The starting design is a 78-residue helical minibinder that rests its second and third helices against thioredoxin from Gammaproteobacteria, a small disulfide-reducing protein.

Target sequence: MTKAAELIFDVDLEQFEEKVLIASKDTPILVDLWAEWCSPCLVIAPILKQLIEEYNGELKLAKVEVDEDENMKLAGRYQVRGFPTVLLIINGEETARFSGAKSLSFLRDFVEEHSGTSA

Starting design: SEQERLDREMAEVIRAYLEIAREALREGNKKLIRELLEVEKILHPRFVKVVKRNMADPEIQELMQRFMIIKIDMANAL

Here is the predicted structure of the unmutated complex.
Amino acid sequence: MTKAAELIFDVDLEQFEEKVLIASKDTPILVDLWAEWCSPCLVIAPILKQLIEEYNGELKLAKVEVDEDENMKLAGRYQVRGFPTVLLIINGEETARFSGAKSLSFLRDFVEEHSGTSA
Amino acid sequence: SEQERLDREMAEVIRAYLEIAREALREGNKKLIRELLEVEKILHPRFVKVVKRNMADPEIQELMQRFMIIKIDMANAL
Repeated sequence: MTKAAELIFDVDLEQFEEKVLIASKDTPILVDLWAEWCSPCLVIAPILKQLIEEYNGELKLAKVEVDEDENMKLAGRYQVRGFPTVLLIINGEETARFSGAKSLSFLRDFVEEHSGTSA
Repeated sequence: SEQERLDREMAEVIRAYLEIAREALREGNKKLIRELLEVEKILHPRFVKVVKRNMADPEIQELMQRFMIIKIDMANAL
């Protein structure tokens, strides 16, 4: 049983390489680029939390609040075209993404299709 | 109400800003783009308040989305 790993965490630009890119070599990581003003961001947040819980440690969620710190630079780096944008990072690389609020069933299919893991 | 009128005026300012920014991007006008990014720093906190007061308004939500994306496009053009 893996201990002490935080499955859902906030990350900023400075922490991104270590906590997302490098960490994604061990476990797939979803990156949620979101903001407080973004209604669909608020809708999908609890659904993403439930998805992570279903995966029992085999999937992590990094939350990037784009209005905090210099986090908008991450949105620029990944050429984000709308909010929320959720990236799937595996082995340090973006393998897939989606934008907008989605259902839990969409999220399950998305992760299974692009990472080959299922809850 | 007066707050609804002020929010409408701010949204009109954002729409005008977006028009100017799109033209600057089309023309590759880097000097204007830099100036627009400085103006953005003033507009952003003010428009965030408008959006938070109008969270259920899809037009305001879409306008904020466009405002954020144009910022990305302008920064990448430099």

All structures and effects here come from comparing computed models, not from measurements.

The binder gathers V51, M55, M64 and M68 around W37, a tryptophan in a target loop, while its Q61 and Q65 hydrogen-bond to the target's backbone. Farther along helix 3, binder I72 lies against a target helix. Salt bridges join binder K52 to target E36 and binder D73 to target R81. Every mutation below is in the binder and is judged against the parent, the best design so far.

The first mutant combines Q61S and D73N, both in helix 3. Q61 hydrogen-bonds to the backbone of target W37 and S39 and to the S39 side chain, while D73 pairs with target R81. Predicted affinity is far lower, and the binder cannot be placed reliably. Serine is probably too short for glutamine's bonds, and asparagine lacks aspartate's charge, so either could be responsible.

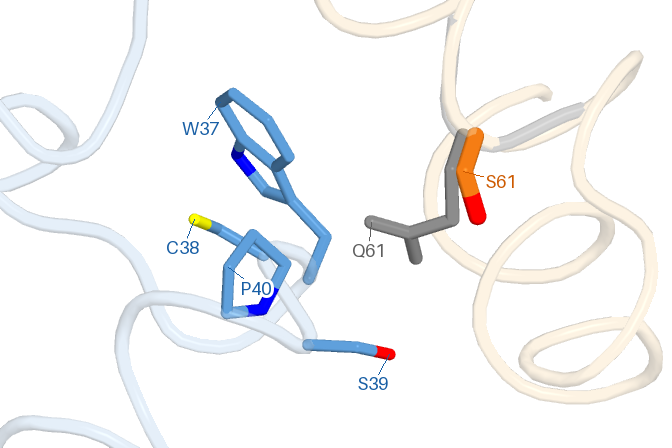
Q61S beside target W37, C38, S39 and P40, with the old side chain in gray, the new one in orange and target residues in blue. Throughout, dashed lines are the polar contacts of just the one model drawn; a bond that most other predictions lack is treated as absent in the text.

Q61Y with M64E changes the same glutamine and a helix 3 methionine that touches target W37. The pair is predicted to impair binding severely, leaving no dependable model of the complex. Tyrosine may be too bulky here, and glutamate would put a charge against a largely nonpolar ring.

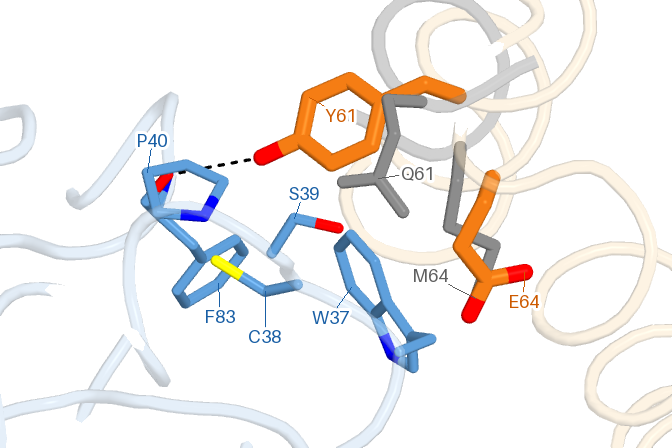
Q61Y and M64E near target W37, S39 and F83.

Next, Q61A accompanies K52I, which replaces the helix 2 lysine paired with target E36. Predicted affinity falls steeply, and the binder's position becomes uncertain. Neither new side chain can hydrogen-bond, so the mutant plausibly loses its polar grip on this target loop.

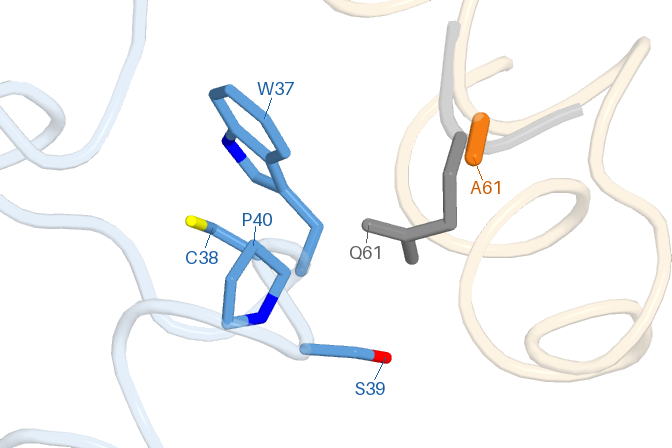
Q61A facing target W37 through P40.

M55L and D73S alter separate patches. M55, in a binder loop, touches target W37 and S39 and makes a backbone hydrogen bond to the latter, while D73 holds target R81. The mutant is predicted to bind much more weakly, with no convincing arrangement on the target. The missing charge could explain this, as could leucine's branched shape.

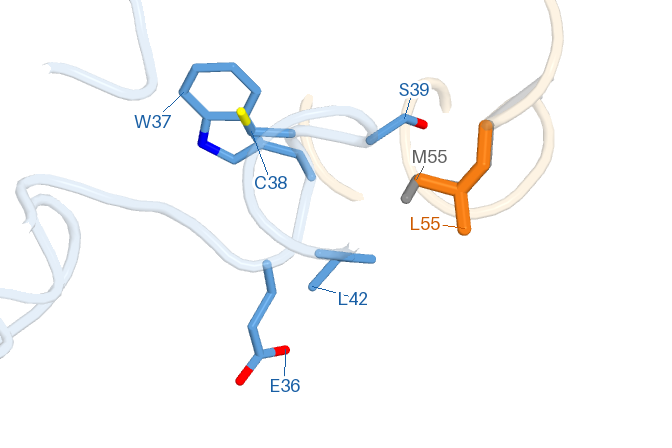
M55L among target E36, W37, S39 and L42.

V50I slightly enlarges a helix 2 residue that has no consistent contact with the target. It is predicted to improve binding, and this mutant becomes the parent. I50 also stays off the target, but binder Q65 now leans on target W37. The extra carbon may adjust how the binder's helices fit together.

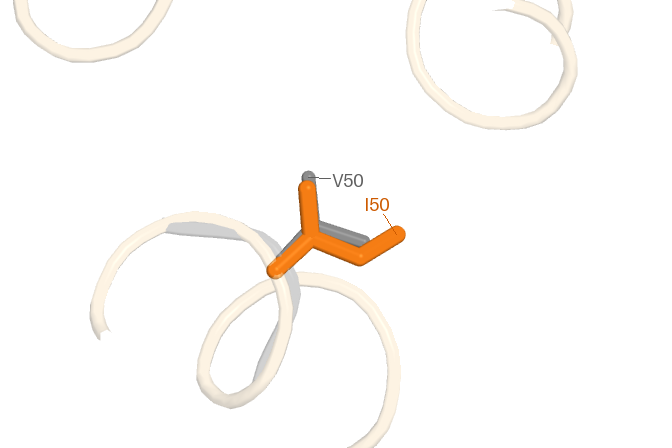
V50I, with no target residue near enough to draw.

M10Q changes a helix 1 residue outside the interface, and its partner V51T changes a helix 2 valine lying against target W37. Predicted affinity is much lower, and no reliable complex emerges. Both mutations make a hydrophobic side chain more polar, which could disturb the binder's own packing or the tryptophan contact. This pair alone cannot tell us which.

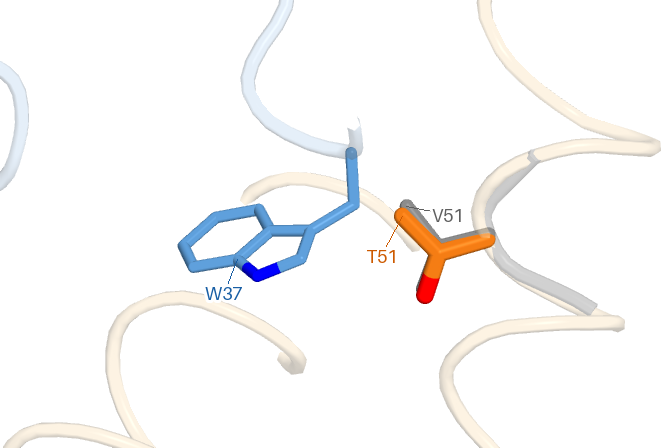
V51T next to target W37, with the mutant laid onto the parent's pose.

A75V and N76R sit near the end of helix 3, where A75 makes no lasting target contact and N76 only grazes target G76. Together they are predicted to impair binding sharply. R76 reaches target Q79, but that new contact does not explain the loss.

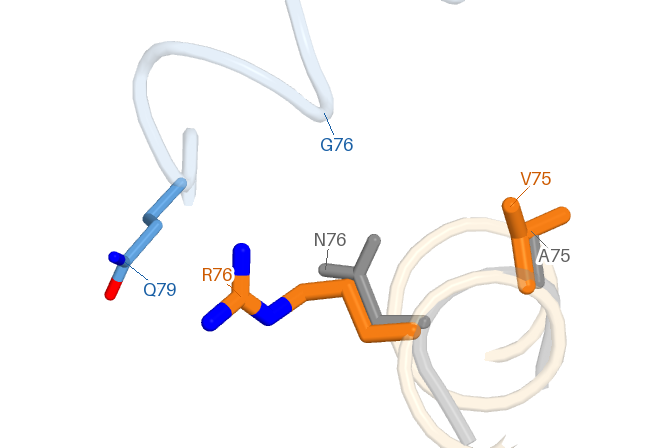
A75V and N76R, shown with target G76 and Q79.

L6R in helix 1 and K31E in helix 2 both change residues off the interface. Predicted affinity is far lower. Neither replacement engages the target, so the contacts offer no reason, though altered charge or helix packing might matter.

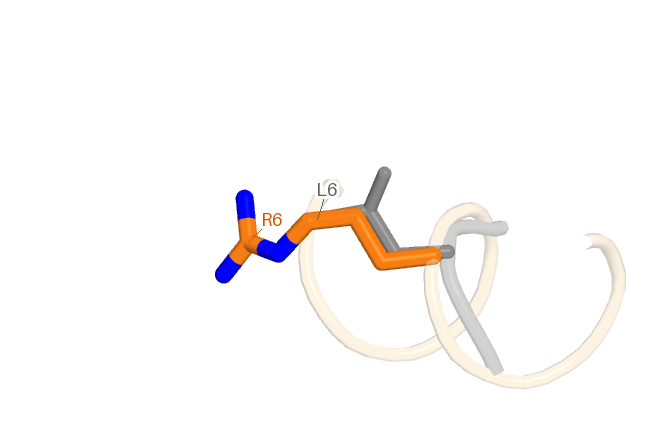
L6R, with no target residue within drawing range.

Q65R and M68F change the middle of helix 3. Q65 touches target W37 and F83 and hydrogen-bonds to the F83 backbone, while M68 nestles among target W37, M72 and F83. A large loss of binding is predicted, and the binder finds no clear placement. The long arginine or the rigid phenyl ring may crowd this closely fitted patch.

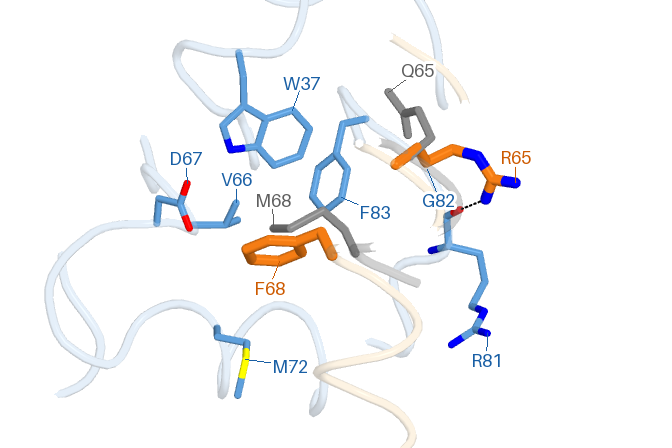
Q65R and M68F amid target W37, M72 and F83.

M55T with Q61S replaces two residues that both touch and hydrogen-bond to target S39. Predicted affinity drops heavily, and the modelled complex is unreliable. Both new side chains can form hydrogen bonds, but they probably lack the reach of the originals.

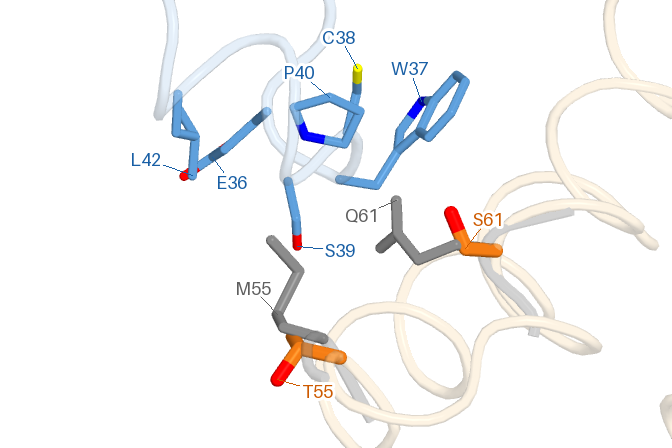
M55T and Q61S around target W37, S39 and L42.

Q61E and I72L roughly preserve side-chain size in helix 3. Q61 bonds to the target backbone at W37 and S39, and binder I72 rests on target M72 and A75. The mutations are predicted to impair binding greatly, with no trustworthy pose. Charged glutamate cannot donate hydrogen bonds as glutamine does, a plausible cause, although leucine's different branching may contribute.

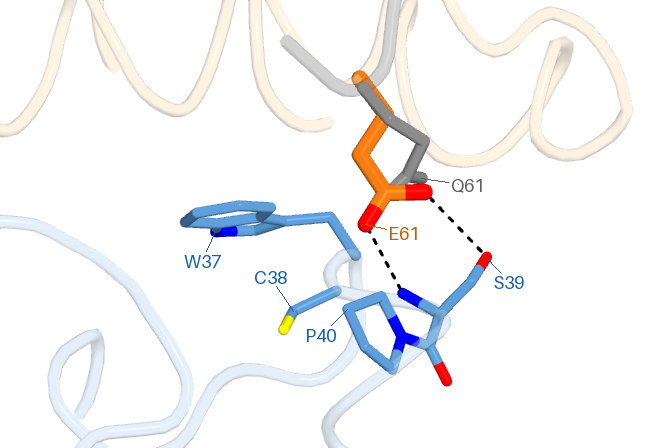
Q61E alongside target W37, C38, S39 and P40.

L6E, away from the target, is paired with M55L, at the loop residue touching target W37 and S39. Predicted affinity is much lower. L55 keeps the W37 contact and the backbone hydrogen bond but no longer packs against S39. That loss may matter, or the new charge may unsettle helix 1.

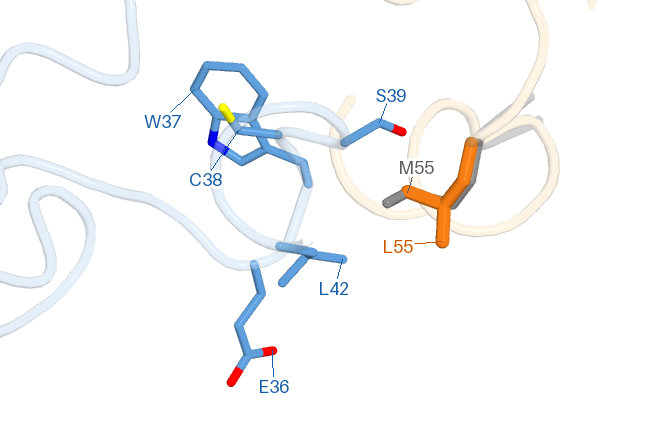
M55L beside target W37, S39 and L42.

N76R now appears alone, replacing the asparagine that brushes target G76. It is predicted to impair binding, though less than it did with A75V, which suggests that the valine added harm. R76 hydrogen-bonds to the backbone of target G76 and touches target Q79. Perhaps these contacts do not repay the cost of confining a long, charged side chain.

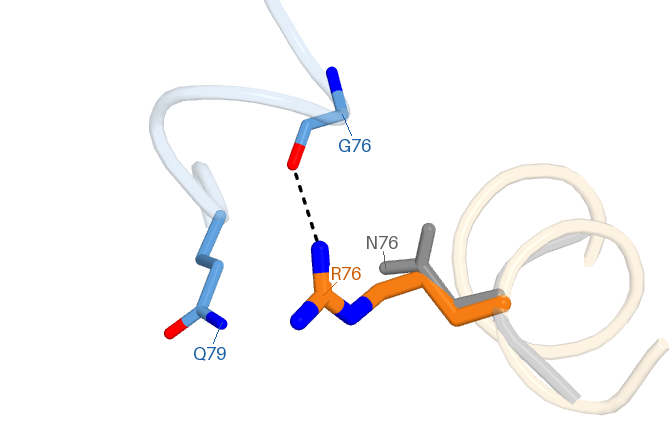
N76R near target G76 and Q79.

D73S by itself changes the aspartate that pairs with target R81. Predicted affinity is far lower, and the binder has no well-defined position. Short, neutral serine cannot keep the salt bridge, which therefore looks important. Its loss could also account for the earlier mutants containing D73N or D73S.

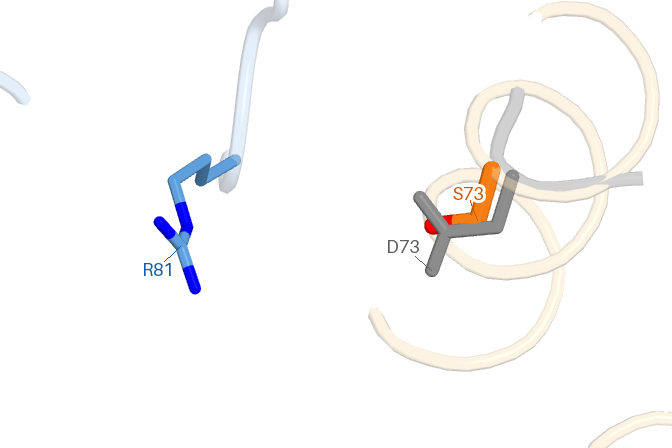
D73S opposite target R81.

N29D adds a negative charge to a binder loop, and E62D shortens an acidic side chain in helix 3. Neither original residue has a persistent target contact. Predicted affinity is higher, and both mutations join V50I in the parent. The aspartates also stay off the target, so the contacts neither explain the gain nor show which deserves credit.

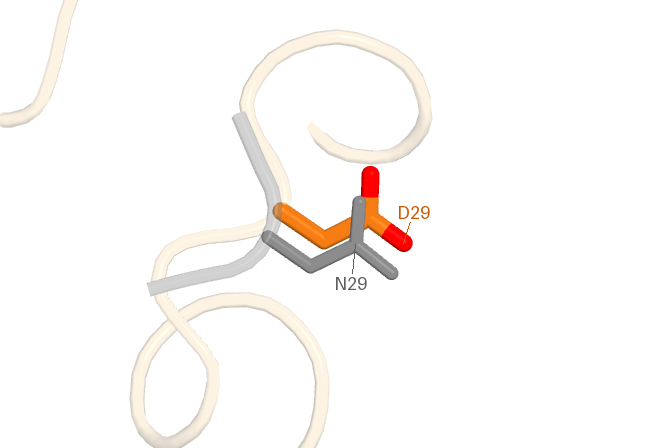
N29D, with no target residue close enough to show.

A16K, outside the interface in helix 1, comes with V51T, at the valine touching target W37. The pair is predicted to improve binding, and both are kept. T51 maintains the contact, and binder V48 and K52 now also pack against W37. Threonine's valine-like shape apparently fits here, which casts suspicion on M10Q in the earlier pairing, although the parent has changed too. The gain cannot be assigned to either mutation alone.

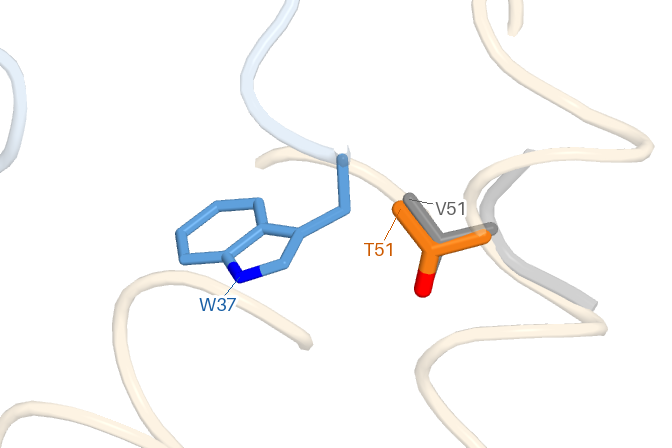
V51T beside target W37.

The mutant with A16K and V51T is the best design overall. It carries A16K, N29D, V50I, V51T and E62D, its interface is modelled with confidence, and its predicted affinity is far higher than the starting design's.

Final design: SEQERLDREMAEVIRKYLEIAREALREGDKKLIRELLEVEKILHPRFVKITKRNMADPEIQDLMQRFMIIKIDMANAL

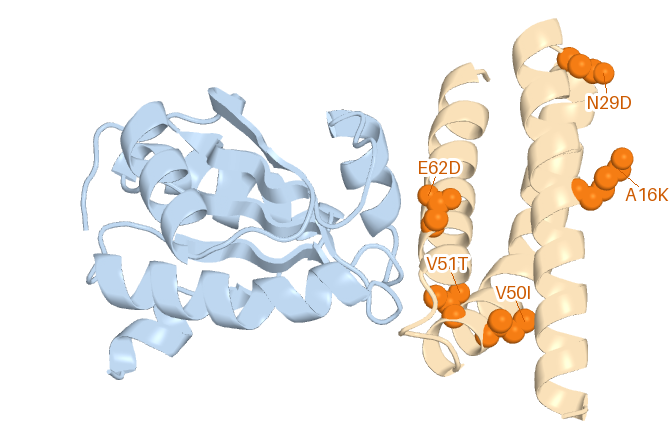
The final complex, with the target in pale blue, the binder in pale orange and side chains that differ from the start as orange spheres.

The predictions favor a binder that surrounds target W37, using methionines at 55, 64 and 68, valine at 48 and a small branched residue, valine or threonine, at 51. Binder M68 and I72 extend the nonpolar surface toward target F83, M72 and A75. Glutamines at 61 and 65 have the reach and hydrogen-bonding groups to meet the target's backbone. Every mutant that replaces Q61 fares far worse, though each carries a second mutation. The clearest single preference is for aspartate at 73, opposite target R81, while lysine at 52 complements target E36.

The changes to avoid, by these predictions, are neutralizing position 73, placing arginine at 76 and, less certainly, adding bulk or charge at 64, 65 and 68. Positions off the interface also deserve care: mutants that make binder L6 or M10 polar all lose predicted affinity, yet most of the retained mutations lie at sites with no consistent target contact.